Minibinder mutants against a Bacillota acyl-CoA thioesterase

The target is an acyl-CoA thioesterase from Bacillota, with the sequence: MADQDCQKPVYHSNRGHLVSFRVRYYETDAMGIVHHSNYLRWFELARTEYLRSAGMTYRSLEEMGLASPVIGARCRYLHPCRYDDLIQVQAWIQAYNGVRLTLAYAVWHDGCLICDGETDHAFVWHGRAVALVRSLPEIHSRMLAGLNRDRLTISPAES

The starting design is a 65-residue minibinder: QELFSEENVILTYRGRRYPATARLLRRRIAREGGRDYIYDYYLVAYRDPDGRRRVDYVPVRREIR

Predicted complex (target, then binder):
């Protein structure tokens, strides 16, 4: 990412959901750099608000007996950030097949991508692993709607 | 190793196609479910219908076989 691109006004797409907050002092180390572990917590914040915006709050899912444990997480740290930086975390559905959900995340500061990542999720309903299409078809439909709404692909230009 | 180049692409979003430029930021190889995949991570710049400049981060996965 070139310095010129980071200094220019940039607008992100409306893909998924975006949350904003300022870095808190307790998230930084003695050198003022955000400790890498906090990005996973930021992913959780963005995921929680993504699901809320899609009508699938964690509270409502839990009331139905559905849990969606994280079974994998990946982070890539591109640039550091510091106390009081304004951070935007974007979350969207990257993949969903009825049994597994992958959310992807982009962390932005000042128009620059500073971190990216993914989380993989299973589904457990009343304590058993499930496929949503059979057990909870309304939730399955909402996940498919999110996947379709969030789809953004690139292809080569015509030669 | 890391090759940062821009290329012309077509971005497809919600049924619309946009001429865009993509810059490859990073590549990684991962083993998932017994298969090998290449992940290319792009910054993709385009103009929306209102003329506003947009940039999105677009991971692209493809299988190696």
């Amino acid at each position: 990412m070139a310095d010129q691109d980071c200094q220019k006004p940039v607008y992100h797409s409306n893909r998924g959901h975006l949350v904003s907050f300022r870095v808190r002092y307790y998230e930084t180390d003695a050198m003022g750099i955000v400790h890498h572990s906090n990005y996973l917590r930021w992913f959780e914040l963005a995921r929680t608000e993504y699901l809320r915006s899609a009508g699938m709050t964690y509270r409502s899912l839990e009331e139905m007996g559905l849990a969606s444990p994280v079974i994998g997480a990946r982070c890539r740290y591109l640039h550091p950030c510091r106390y009081d930086d304004l951070i935007q975390v974007q979350a969207w559905i990257q993949a969903y097949n009825g049994v597994r959900l992958t959310l992807a995340y982009a962390v932005w500061h000042d128009g620059c991508l500073i971190c990216d990542g993914e989380t993989d999720h299973a589904f457990v309903w009343h304590g058993r692993a499930v496929a949503l299409v059979r057990s909870l078809p309304e939730i399955h439909s909402r996940m498919l709607a999110g996947l379709n709404r969030d789809r953004l692909t690139i292809s080569p230009a015509e030669s | 190793q890391e090759l940062f180049s821009e290329e012309n692409v077509i971005l497809t979003y919600r049924g619309r196609r946009y001429p865009a430029t993509a810059r490859l930021l990073r590549r990684r190889i991962a083993r998932e479910g017994g298969r090998d995949y290449i992940y290319d991570y792009y910054l993709v710049a385009y103009r929306d219908p209102d003329g506003r400049r947009r940039v999105d981060y677009v991971p692209v996965r493809r299988e190696i076989r």

All structures and outcomes here are a model's predictions, not laboratory measurements.

The first mutant, R23F/R54V, is computed to be neutral against the starting design, which remains the reference. F23 gives up a salt bridge with target D5. V54 touches target S13, whereas the arginine lay against target Y11 and H12 and hydrogen-bonded to the H12 backbone. Salt bridges that appear elsewhere, from binder R17 to target E158 and binder D56 to target R15, may offset these losses.

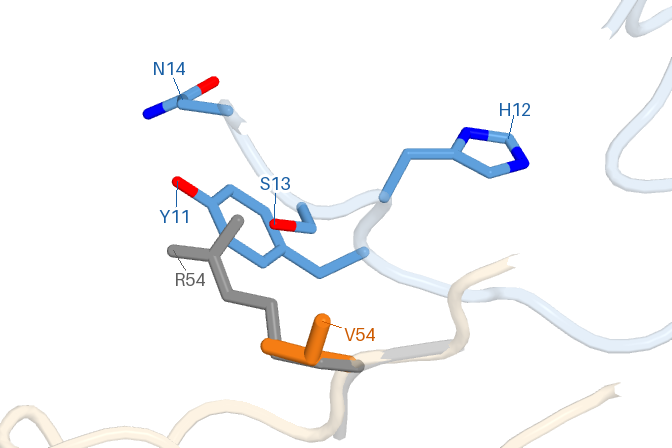
R54V near target Y11, H12, S13 and N14, with the old side chain in gray, the new one in orange and target residues in blue. Dashes in these pictures mark polar contacts in a single prediction; the text follows the consensus of the predictions, so the two can differ.

With T12N/R53P/Y57L, predicted affinity rises, and this mutant becomes the reference. N12, in the binder's first strand, keeps the backbone pairing with target T153 and adds a further hydrogen bond to it. In the fourth strand, P53 keeps its backbone bond to target Y11 and now rests against that residue. L57 trades the tyrosine's contacts with target A106 and W108, and its hydrogen bond to target D116, for contact with target W92, a suitable partner for a nonpolar side chain. The binder's R17 and D56 salt bridges appear again, and binder Y41 bonds to target E118. No single mutation can be credited.

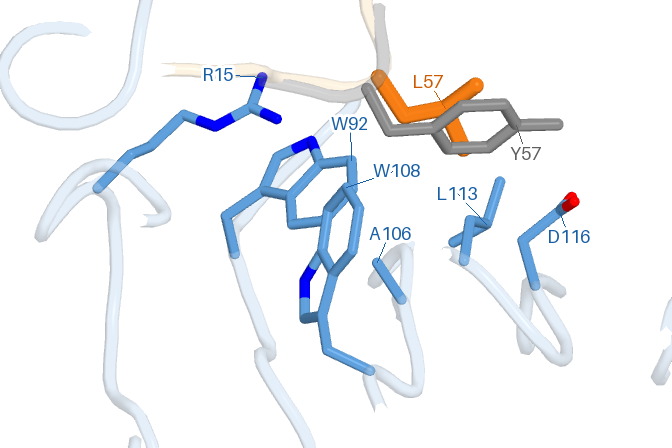
Y57L among target R15, W92, A106, W108, L113 and D116.

L11F/N12G/V60T is computed to be highly unfavorable, and the model cannot place it reliably on the target. In the reference, binder L11, N12 and V60 meet target L152, T153 and I154, respectively. A bulkier ring, a flexible glycine and a more polar threonine could each disturb the fit along this stretch.

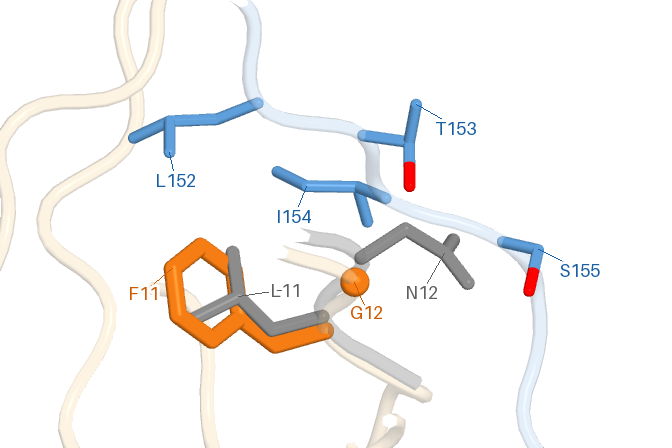
N12G and L11F beside target L152, T153, I154 and S155.

Predicted affinity falls steeply for D56M/L57P, again with no dependable bound structure. Methionine cannot reproduce the salt bridge from binder D56 to target R15, and is a poor substitute in its hydrogen bond to target S13. Proline lacks a backbone NH and tends to distort strands, so it may also spoil the backbone bond from binder position 57 to target R15.

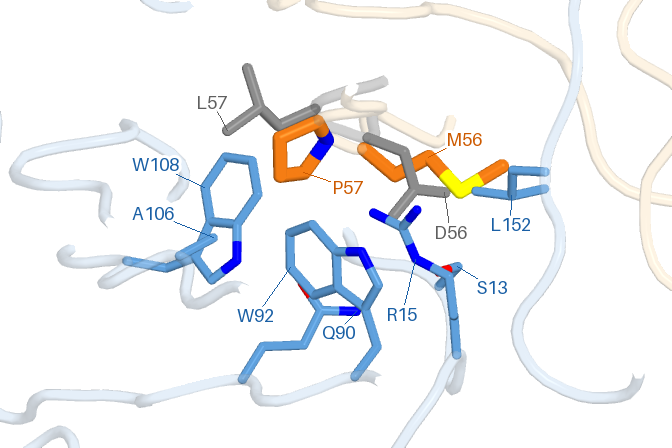
D56M and L57P laid onto the earlier design's pose, near target S13, R15, Q90, W92 and L152.

R52L/V58Q/P59Q is level with the reference by the score and is not kept. L52 lies against target Y11 as the arginine did. Q58 stays on target L152 and adds hydrogen bonds to its backbone and to target R15, while Q59 stays on target Q94 and bonds to target E118. The extra bonds bring no net gain, perhaps because polar groups must shed water to form them, or because binder R17 loses its salt bridge.

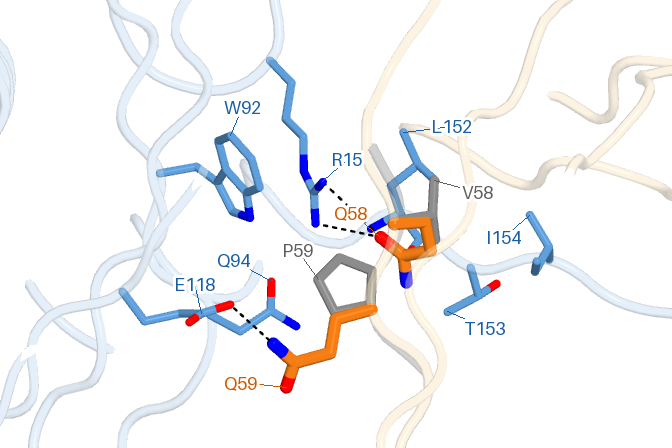
V58Q and P59Q with target R15, Q94, E118 and L152.

T21I/R65Q is far inferior by the score, and its placement on the target is uncertain. Neither binder T21, in the second strand, nor the terminal R65 has a lasting target contact in the reference, so the contacts do not explain the result.

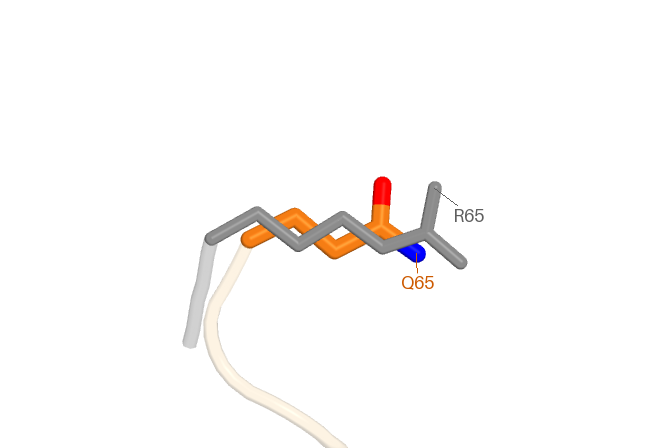
R65Q laid onto the earlier design's pose, with no target residue close enough to draw.

For Y13Q/R23Y/R26S, predicted affinity falls sharply. Q13 still touches target L152 but loses the tyrosine's contact and backbone hydrogen bond with target R15. S26 hydrogen-bonds to target R76 and removes a like-charge pairing with it, but forfeits the arginine's salt bridge to target D116. Y23 loses only a faint contact with target D5. Since an aromatic residue was tolerated there in the first mutant, positions 13 and 26 are the likelier causes.

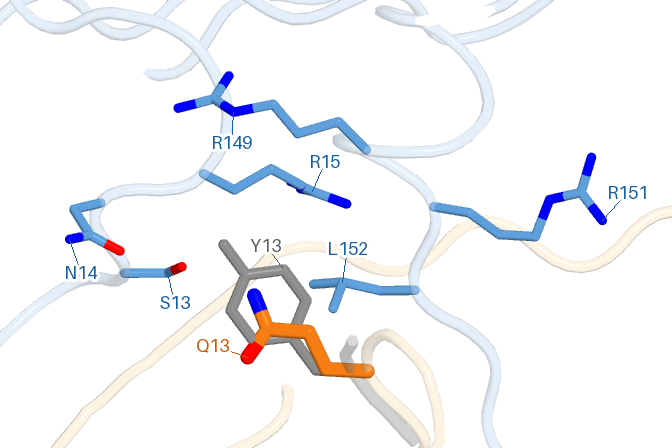
Y13Q near target S13, N14, R15, R149 and L152.

R17N/Y41R is computed to be strongly unfavorable, with no trustworthy model of the complex. N17 lacks the charge that paired with target E158. R41 replaces a third-strand tyrosine that lay against target E118 and hydrogen-bonded to it. Arginine might seem a good partner for glutamate, but it may be repelled by target R76 nearby.

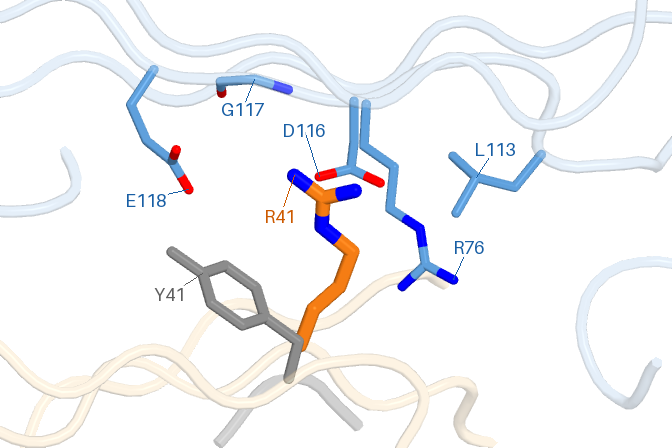
Y41R laid onto the earlier design's pose, near target R76, L113, D116 and E118.

I10M/L25Y leaves predicted affinity essentially unchanged, and the reference stays. Binder position 10 pairs with target S155 through its backbone, which methionine does equally well. Y25 reaches target L78, L113 and D116 and hydrogen-bonds to D116, where leucine only grazed L113. The loss of the bond from binder Y13 to the target R15 backbone may counter that gain.

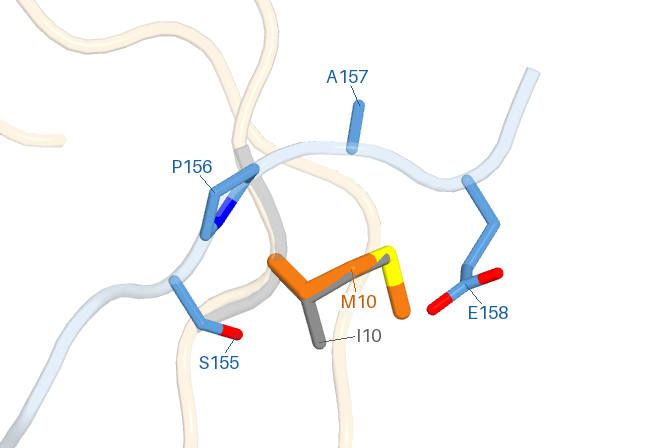
I10M alongside target S155, P156, A157 and E158.

V55L/L57H is inferior by the score. L55 still touches target V10 and W108 but loses the backbone pairing with target Y11, possibly because leucine favors strands less than valine does. H57 gains a hydrogen bond to target D116 and loses contact with target L113. The binder's R17 and R26 salt bridges and its Y41 hydrogen bond also disappear, so the cost may be spread widely.

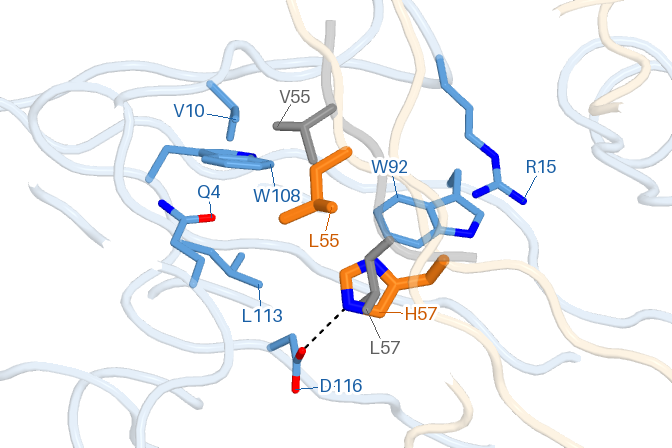
L57H and V55L among target V10, R15, W92, W108, L113 and D116.

A large fall in predicted affinity follows V9Y/R26T. Binder V9 sat against target I154, whereas the larger tyrosine lies on target S155 and P156 instead. T26 still touches target R76 but, like serine, cannot form the salt bridge to target D116. Binder R17 also loses its bridge, and a new one from binder R28 to target E118 apparently does not compensate.

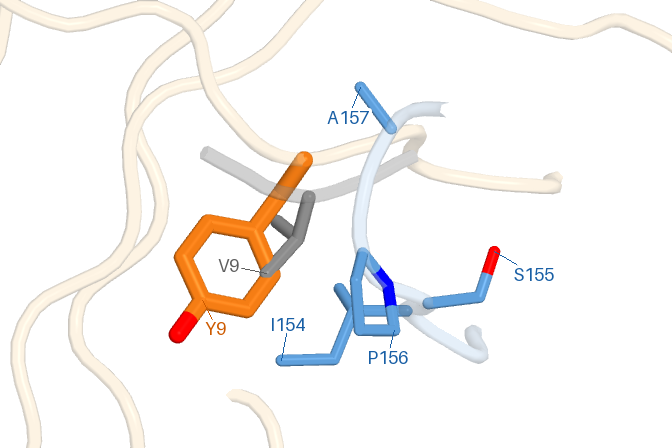
V9Y beside target I154, S155, P156 and A157.

N12F/L25V/L57Y is computed to be unfavorable. F12 keeps the backbone pairing with target T153 but not the additional hydrogen bond, and V25 only brushes target D5 and R76. Y57 recovers its original contacts with target A106, W108 and D116 while leaving W92. The result fits a preference for N12, L57 or both, without separating them.

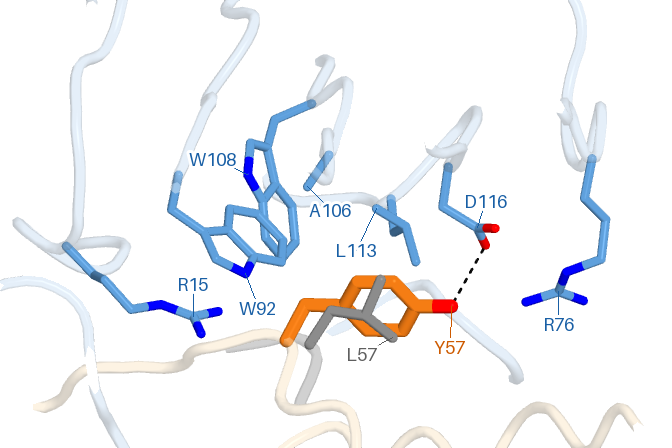
L57Y among target R15, W92, A106, W108, L113 and D116.

A45R/P59I is superior by the score and becomes the new reference. R45, in the third strand, makes only glancing contact with target D5, Q7 and V10, where alanine had no stable partner. I59 keeps the contact with target Q94 and adds a backbone hydrogen bond to it. Isoleucine suits a strand and has the backbone NH that proline lacks, which may help. The earlier mutant carrying Q59 was neutral, though, so removing proline may not be enough, and R45 may contribute.

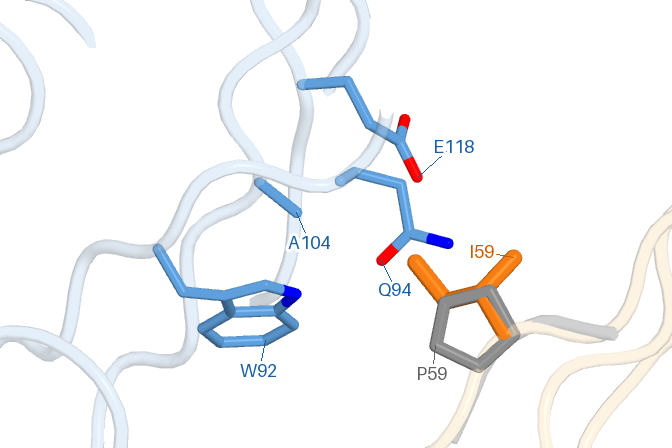
P59I near target W92, Q94, A104 and E118.

Predicted affinity falls with Y41H/D50N/V55I. The shorter H41 loses the hydrogen bond to target E118 and hardly reaches it. I55 keeps target W108 but loses V10, H12 and the backbone pairing with Y11. Binder position 50 lies in a loop and has no regular target contact with either side chain.

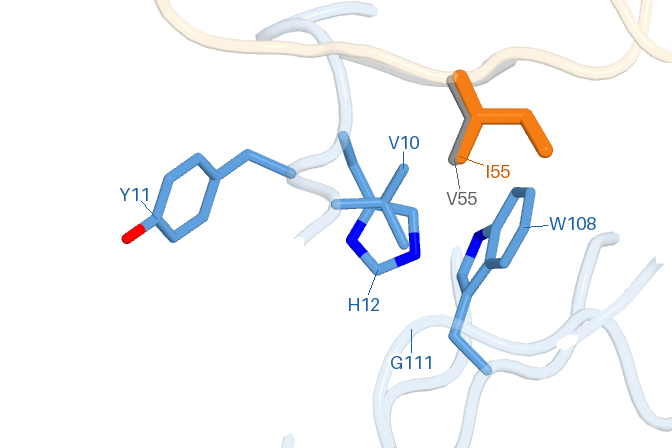
V55I with target V10, Y11, H12, W108 and G111.

R14Q/R31F/V55I is computed to make little difference and is not carried forward. Q14, in a loop, keeps the hydrogen bond to the target R149 backbone, shedding both the like-charge pairing and the close contact with that residue. Binder position 31 stays clear of the target. This time I55 touches target Y11, H12 and W108 and pairs with the H12 backbone. Isoleucine can thus be accommodated, which makes Y41H a more plausible cause of the preceding loss.

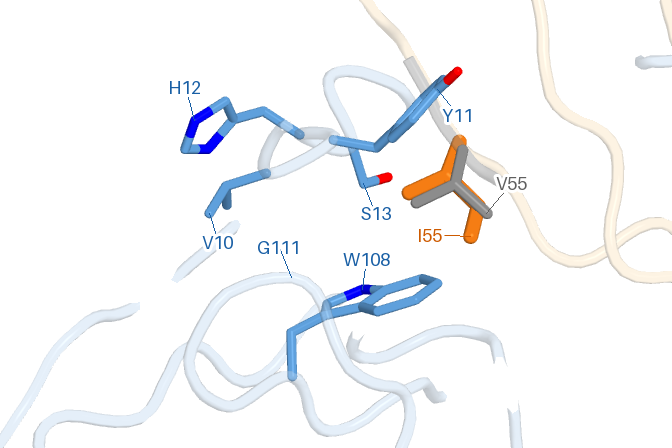
V55I near target V10, Y11, H12, S13 and W108.

Y13L/R26K is inferior to the reference by the score. Like glutamine before it, L13 keeps target L152 but loses target R15, whose guanidinium group is a good partner for an aromatic ring. K26 remains close to the positive target R76 yet makes no salt bridge to target D116, so charge alone does not seem to replace arginine here.

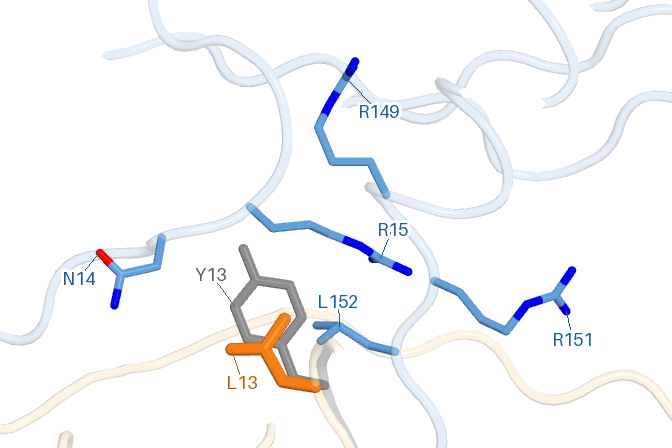
Y13L near target N14, R15, R149, R151 and L152.

I10L/L43F/R45L is computed to be very unfavorable. L10 preserves the backbone pairing with target S155. F43 retains target W108 but loses the leucine's contacts with target D5 and L113, and L45 gives up the arginine's light contacts. Binder R23 also loses its salt bridge to target D5. A poorer fit around positions 43 and 45 is a plausible cause, though neither is tested alone.

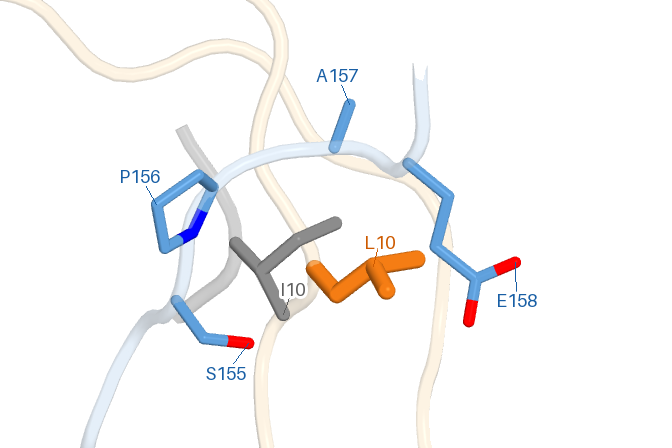
I10L alongside target S155, P156, A157 and E158.

The best design overall carries T12N/A45R/R53P/Y57L/P59I. It is far superior to the start by the score, and its interface is predicted with confidence. Its sequence is: QELFSEENVILNYRGRRYPATARLLRRRIAREGGRDYIYDYYLVRYRDPDGRPRVDLVIVRREIR

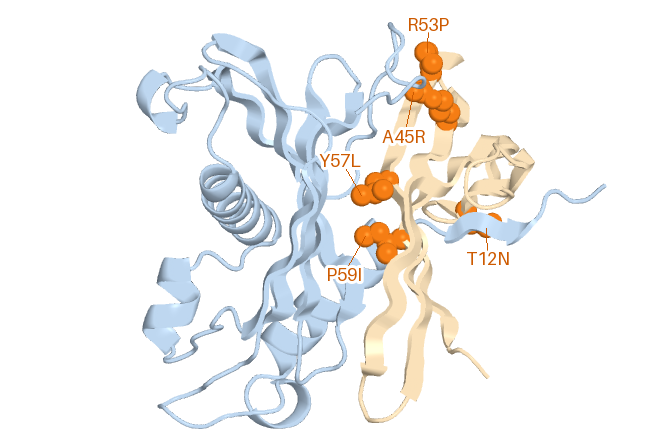
The final complex, with the target in pale blue, the binder in pale orange and side chains that differ from the start as orange spheres.

The predictions favor a binder that pairs backbone to backbone with two stretches of this target: binder positions 10 and 12 with target S155 and T153, and binder positions 53 and 55 with target Y11. Aliphatic side chains at binder positions 9, 11 and 60 cover target L152 and I154, while binder L43, V55 and L57 meet the nonpolar surface of target W92, W108 and L113. Binder I59 adds a backbone bond to target Q94.

Among polar and aromatic residues, the models favor binder N12 for target T153, Y13 and D56 for target R15, R26 for target D116, and Y41 for target E118. These preferences are inferences, because every mutant combines mutations. Changes best avoided are glycine at binder position 12, proline at 57, bulky rings at 9, 11 or 43, and replacement of Y13, R26 or Y41. Extra hydrogen bonds alone do not reliably raise predicted affinity, and positions away from the interface are not necessarily safe to change.